Scientist: How does a small helical protein grip a surface where greasy side chains lie among charged ones? The target is a cell wall hydrolase: MLDVAAVMCMSLTMYHEARGEPIPGQVAVGYVLYRRADFNQKKICSETFKADQFEWTQKTKYIPPYSQLKPFVLLSEKIIKQEIKDSSKGASYFHNVSMPNQWGMKPRAVINNHVFY

The starting binder is this 76-residue minibinder: QIEIDEDAESEDELLEWAEENGLDVELAEQYFGEAAEVIVEEAGDPDNPKRNALLDAVLELVQDLLEEERARRRRQ

Predicted complex (target, then binder):
């Protein structure tokens, strides 16, 4: 059963981090969050707001109207149910391609403006 | 300054709407409780203007999830 808080937190994260990205990039961001939460819906919101995890939670806190969130709600439902392919290929981190590779790791995926590790 | 607990009034309206529309009222109550976690984290202060935007979005999400569950149960 879907947890309302989990769906909202994941949707807000995808909205703020990937709203201009293609769908595979949006899904990849959602899976990174879900993986950091150990695929546990009850941990998604705490991971979302944990310090230094997602910059949008520290800067903007803008809440879009639901009509703008709904595409991400639909994706979040599929991600949480694991009914859509993990386009991050198992990544636990991502950053914009404009940032240097600070991890010394090989990327798992590069999708549009994001590199996933 | 409004000290009325908008969350309690919104819950009552959601539960009435759920009942009127043949939706699972116990599930509606559960979903509203889950939604409160997001509201507390983003906008604990009742005077925060983002709180109303968050409450509106969360209530619409809850309505969608209730309707999805009813549709799922009807297909079973």
């Amino acid at each position: 059963m879907l947890d309302v808080a989990a769906v909202m937190c994941m949707s807000l994260t995808m909205y703020h981090e990937a709203r201009g990205e293609p769908i595979p990039g949006q899904v990849a961001v959602g899976y990174v969050l879900y993986r950091r939460a150990d695929f546990n819906q009850k941990k998604i919101c705490s991971e979302t707001f944990k310090a230094d995890q997602f910059e949008w939670t520290q800067k903007t806190k803008y809440i879009p109207p639901y009509s703008q969130l709904k595409p991400f709600v639909l994706l979040s439902e599929k991600i949480i149910k694991q009914e859509i392919k993990d386009s991050s290929k198992g990544a636990s981190y991502f950053h914009n391609v404009s940032m240097p590779n600070q991890w010394g790791m090989k990327p798992r995926a590069v999708i549009n403006n994001h590199v996933f590790y | 300054q409004i000290e009325i607990d908008e969350d309690a009034e919104s819950e009552d309206e959601l539960l009435e709407w759920a009942e009127e529309n043949g939706l699972d009222v116990e599930l509606a109550e559960q979903y509203f409780g889950e939604a409160a976690e997001v509201i507390v984290e983003e906008a604990g202060d009742p005077d925060n203007p983002k709180r109303n935007a968050l409450l509106d979005a969360v209530l619409e999400l809850v309505q969608d999830l209730l309707e999805e569950e009813r549709a799922r149960r009807r297909r079973q």

Colleague: Its second and third helices cover target residues including V4, M8, F49 and I63, with the target's K61 and K70 nearby. Every structure here, and every verdict on binding, is computed rather than measured.

Scientist: Each candidate is compared with the reference, the best design so far. Do the binder mutations N48->D, K50->L, D56->R and E60->Q strengthen or weaken the complex?

Colleague: They are predicted to strengthen it, and this becomes the reference. Loop residue D48 gains a salt bridge to the target's K61. On helix 3, L50 replaces a lysine beside K61 and also reaches I63. Q60 stays against target Y66, while R56 makes no lasting contact. On helix 2, E34 leaves the target's like-charged D3, also losing a backbone hydrogen bond. Better charge matching may help, but no mutation is isolated.

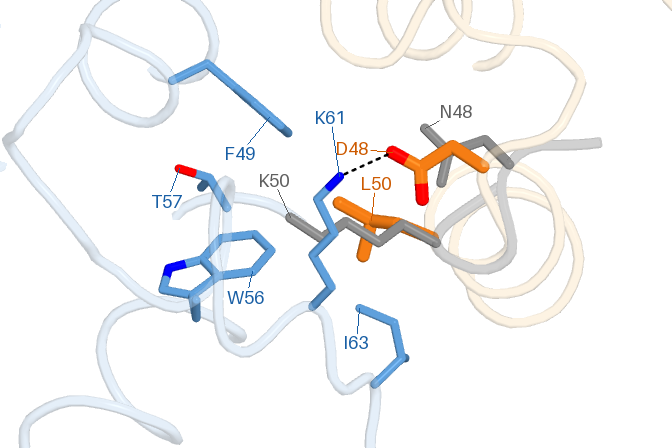
K50->L and N48->D near target K61 and I63, with old side chains gray, new ones orange and target residues blue. Throughout, dashed lines are the polar contacts of just the one model drawn; a bond that most other predictions lack is treated as absent in the text.

Scientist: How does a candidate with L50->P, A57->V and Q60->K fare?

Colleague: Far worse, with no reliable complex predicted. Proline could distort helix 3, valine could crowd target M8, which A57 touches, and lysine adds positive charge by Y66.

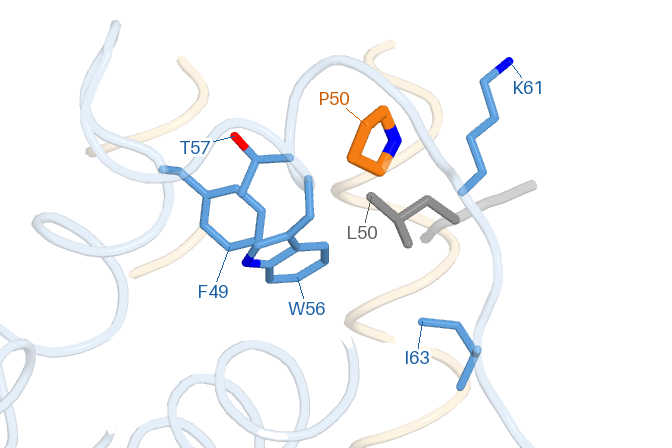
L50->P near target F49, K61 and I63.

Scientist: Would A35->E, L54->I and D64->T leave binding unaffected?

Colleague: No, predicted binding drops sharply, and the binder's placement becomes uncertain. Glutamate puts charge where A35 meets target V4 and A5, and isoleucine reshapes the side chain against I63. Threonine cannot reproduce D64's salt bridge to K70 and may lose its hydrogen bond to Y66.

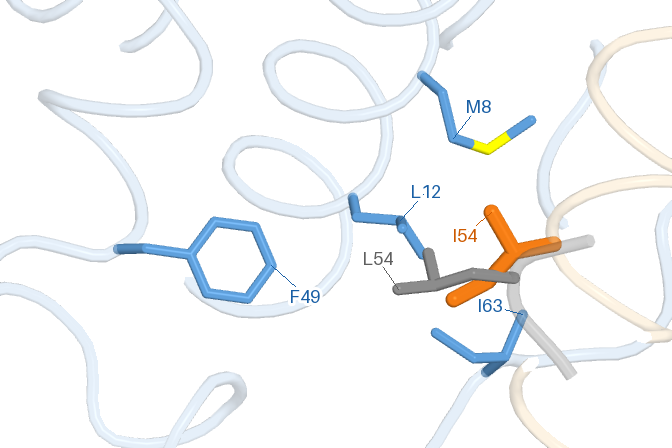
L54->I near target M8 and I63, overlaid on the reference pose.

Scientist: True or false: L50->D improves predicted binding.

Colleague: False; it gets weaker. Aspartate still touches target K61 but loses I63. Nonpolar contact seems to matter more here than a charge complementary to the lysine.

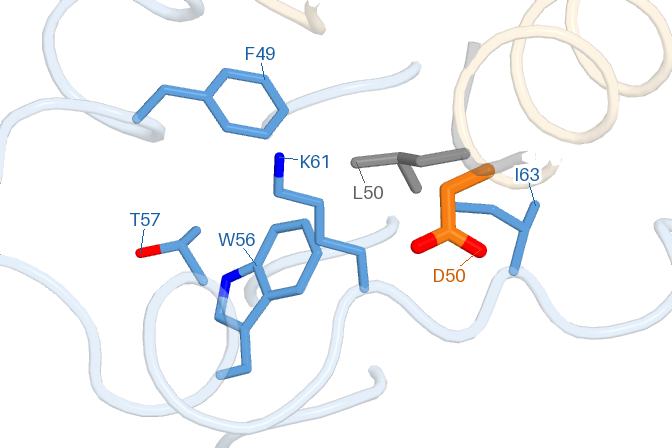
L50->D near target K61 and I63.

Scientist: Is binding impaired by E42->Q?

Colleague: No, it is predicted to be preserved, and the reference stays. Both side chains lie against target C45, S46 and F49, so this helix 2 position apparently does not need its charge.

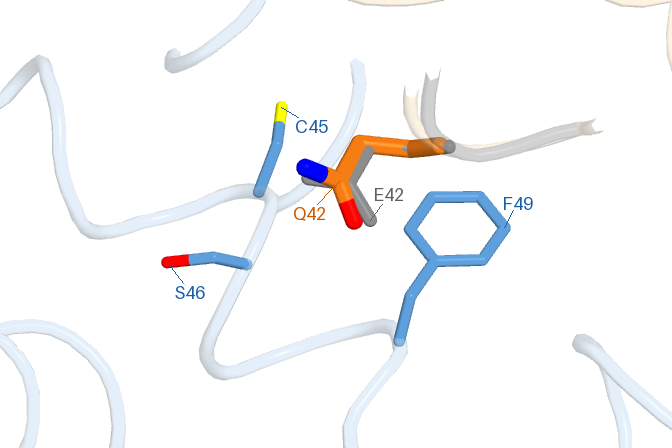
E42->Q beside target C45, S46 and F49.

Scientist: Do E34->I, E42->K and A57->L tighten or loosen the complex?

Colleague: They loosen it greatly in the prediction, leaving no dependable arrangement. E34 has no steady partner in the reference, K42 reverses the charge by target F49, and leucine may be too large for A57's space against M8.

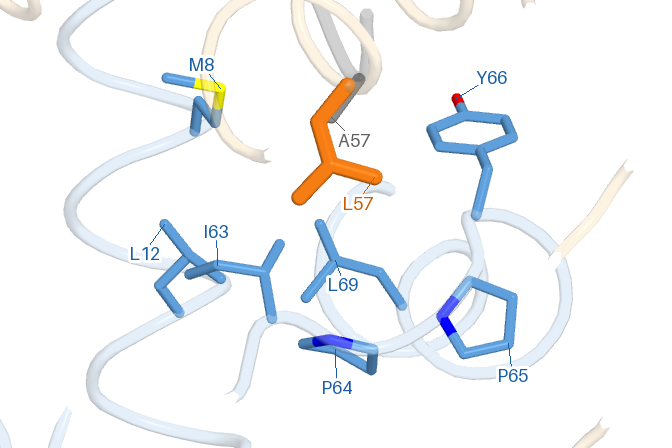
A57->L near target M8, L12 and I63.

Scientist: How does the combination of L27->I, E42->L, D48->E and V58->E compare?

Colleague: It is predicted to fare much worse, without a credible docking. L27 only grazes target M1, L42 removes polarity beside S46, and E48 lengthens K61's partner. Charge replacing V58 against the target's M8 is a plausible culprit, though unproven.

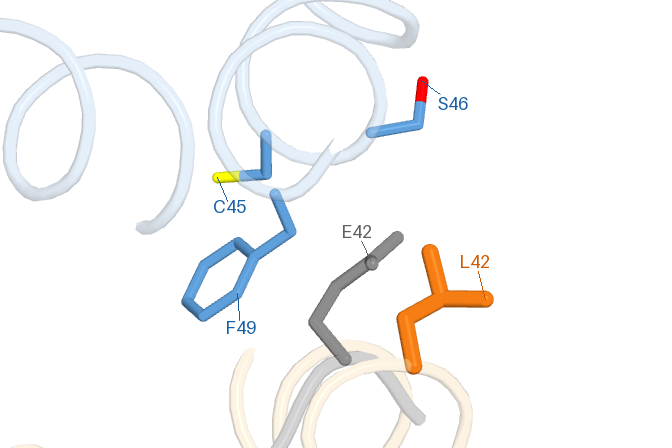
E42->L near target C45, S46 and F49, overlaid on the reference pose.

Scientist: Is binding unchanged by D48->W, Q60->E and L61->W?

Colleague: No, it is expected to fall steeply, and no trustworthy complex emerges. The binder's L61 nestles among target V4, V7, M8, Y66 and V73, where tryptophan may not fit. W48 also gives up the salt bridge, while E60 restores the starting residue.

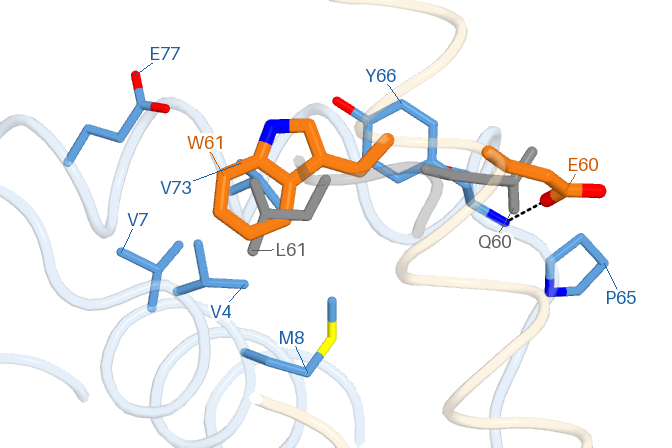
L61->W and Q60->E near target V4, V7, M8, Y66 and V73.

Scientist: True or false: D48->E, L50->I, D64->E and E68->F strengthen the modelled complex.

Colleague: False; it is far weaker in the model, with no settled position. Phenylalanine removes E68's like-charge pairing with target E77, but both salt-bridging aspartates grow longer and the side chain against I63 changes shape. The contacts cannot say which matters.

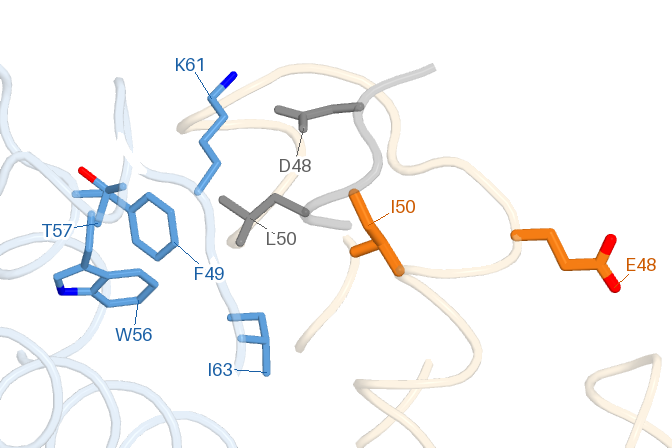
L50->I and D48->E near target K61 and I63, overlaid on the reference pose.

Scientist: Does L50->F impair binding?

Colleague: Not at all; predicted binding is enhanced, making this the reference. Phenylalanine keeps target K61 and I63 and adds F49 and W56. Its broad ring seems to fill an aromatic hollow that leucine does not span.

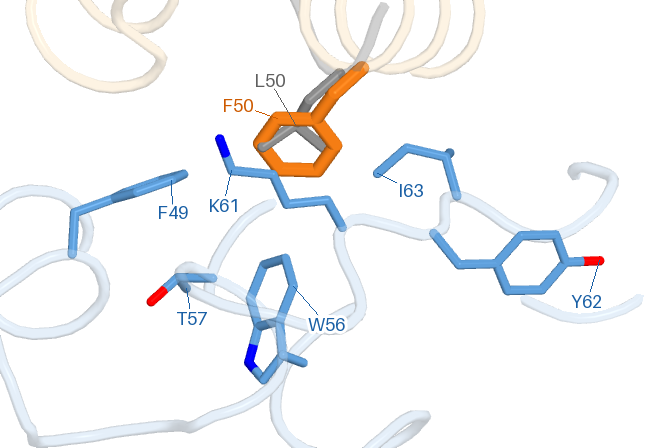
L50->F among target F49, W56, K61 and I63.

Scientist: Does F50->Y strengthen or weaken the complex?

Colleague: It weakens the modelled complex, so F50 stays. Tyrosine retains target K61 and I63 but loses F49 and W56. Its hydroxyl probably sits poorly in that hollow and displaces the ring.

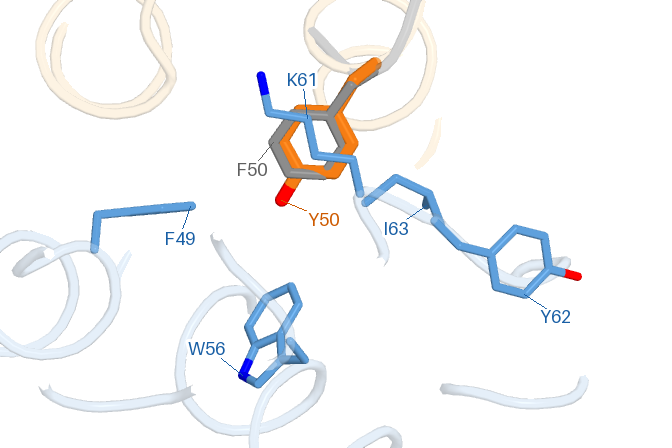
F50->Y near target F49, W56, K61 and I63.

Scientist: How does the candidate with E42->A, A53->K and R72->Q fare?

Colleague: Worse, by prediction. The short A42 keeps target F49 but loses C45 and S46, which may explain it. K53 touches I63 as alanine does, and neither residue at binder position 72 has a steady partner.

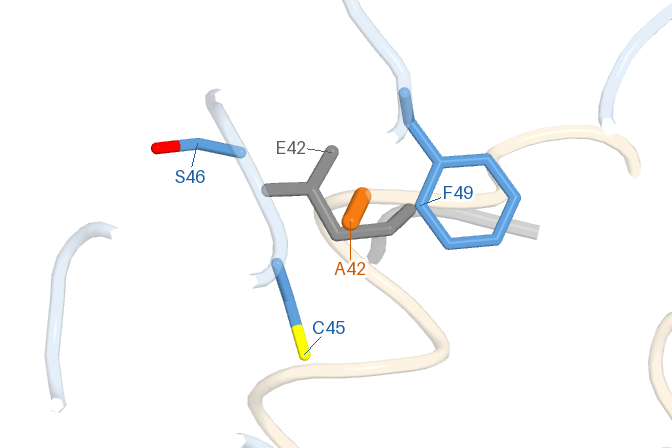
E42->A near target C45, S46 and F49.

Scientist: Would Y31->M, E42->N and E68->L make no difference?

Colleague: They would lower computed binding. M31 still meets target V4, without a ring, and the shorter N42 loses S46. L68 ends the repulsion with E77 but merely brushes it and L74, apparently too little compensation.

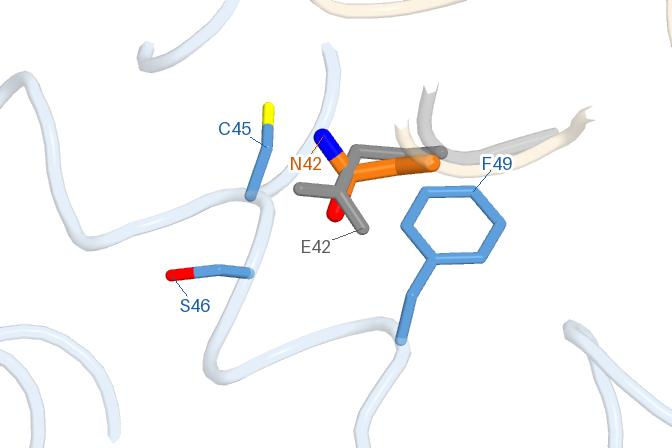
E42->N near target C45, S46 and F49.

Scientist: True or false: V38->F, D48->Q and A53->M raise predicted affinity.

Colleague: False; it drops greatly, and the binder finds no convincing fit. Phenylalanine may overfill V38's place against target A5 and C45. Q48 cannot form a salt bridge, and M53 adds bulk by I63.

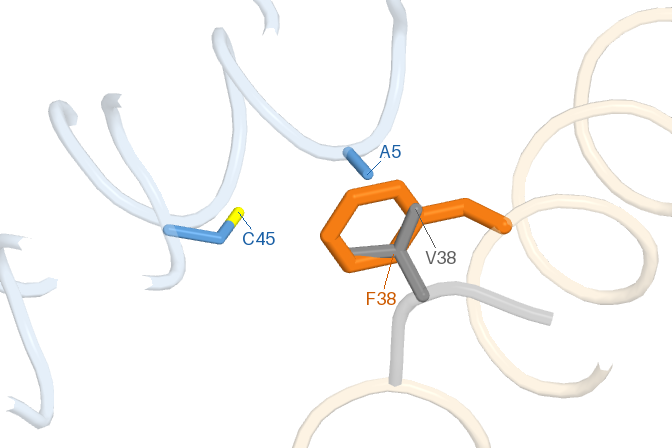
V38->F beside target A5 and C45.

Scientist: Is binding impaired by A53->K alone?

Colleague: No, the prediction is about level, and the reference stays. Lysine keeps the contact with target I63, perhaps with its charge in solvent. That points toward E42->A or R72->Q in the earlier combination.

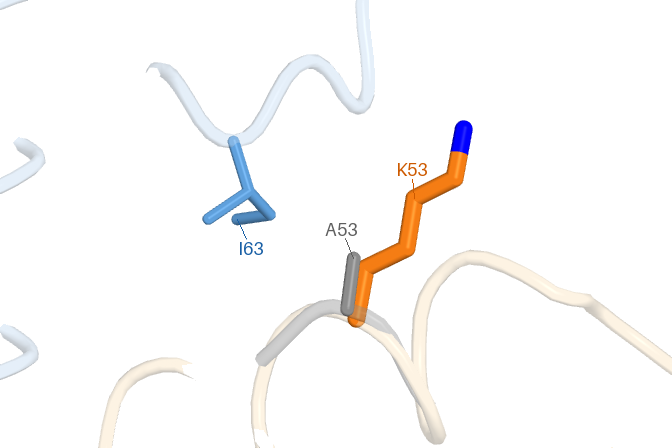
A53->K beside target I63.

Scientist: Do Y31->W, A43->L and G44->P strengthen or weaken the complex?

Colleague: They strengthen the predicted complex, which becomes the reference. W31 covers target V4 with a larger ring, and loop residue L43 rests on F49, which alanine hardly reaches. P44 has no steady partner but might stiffen the loop. The binder's F50 also gains target T57, while E42 loses C45. The credit cannot be divided.

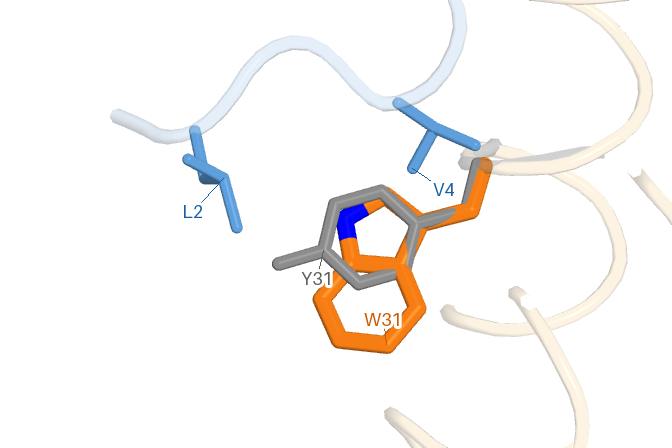
Y31->W beside target L2 and V4.

Scientist: How do E42->R, L54->I and V58->I fare together?

Colleague: About equally in the prediction, so they are not kept. R42 regains target C45. I54 holds I63 but loses M8, which I58 touches as valine does. Each change may be tolerated, or gains and losses may cancel.

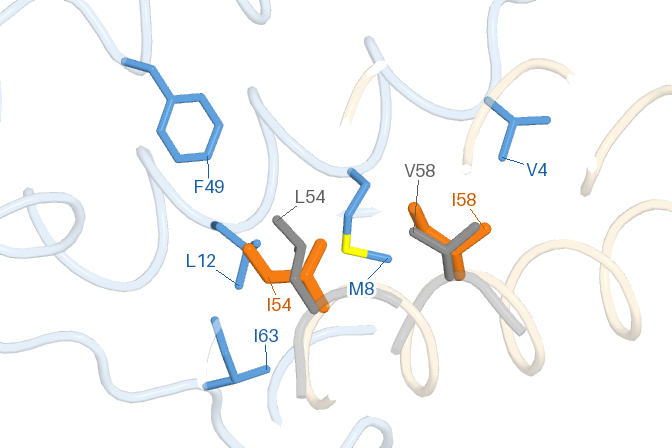
L54->I and V58->I near target M8 and I63.

Scientist: Would V38->W, E42->M and Q60->G leave binding as it is?

Colleague: No, predicted binding falls a long way. W38 keeps target C45 but loses A5, M42 loses S46, and glycine scarcely reaches Y66. The binder's L43 also leaves F49, suggesting that the bulky tryptophan may push this side away.

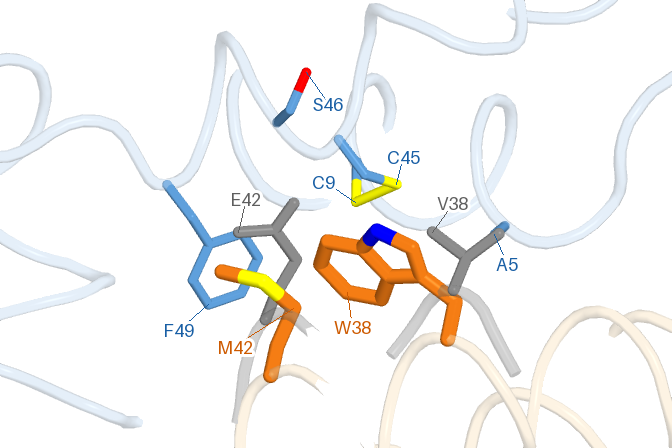
V38->W and E42->M near target A5, C45, S46 and F49.

Scientist: Which design is best overall?

Colleague: The one carrying Y31->W, A43->L, G44->P, N48->D, K50->F, D56->R and E60->Q. It is predicted to bind far better than the start, with a confidently modelled interface: QIEIDEDAESEDELLEWAEENGLDVELAEQWFGEAAEVIVEELPDPDDPFRNALLRAVLQLVQDLLEEERARRRRQ

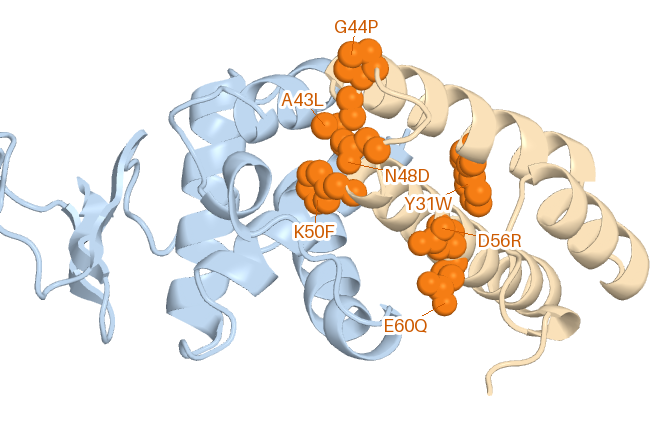
The final complex, with the target pale blue, the binder pale orange and side chains that differ from the start as orange spheres.

Scientist: What does this target want from a binder?

Colleague: The predictions most clearly favor phenylalanine at binder position 50, among target F49, W56, T57, K61 and I63. Leucine, tyrosine and aspartate all offer less.

The other nonpolar contacts rest on evidence from combined mutations. W31 and A35 cover target V4, V38 meets A5 and C45, L43 lies on F49, and L54, A57, V58 and L61 surround M8. Among polar residues, the binder's D64 pairs with target Y66 and K70, Q60 lies against Y66, and position 42 seems to suit a long polar side chain. D48's salt bridge is absent from the final interface, so its value is uncertain.

The predictions argue against proline within helix 3, extra bulk at binder positions 38, 57 and 61, and charge at 35 or 58, although each was tried only alongside other mutations.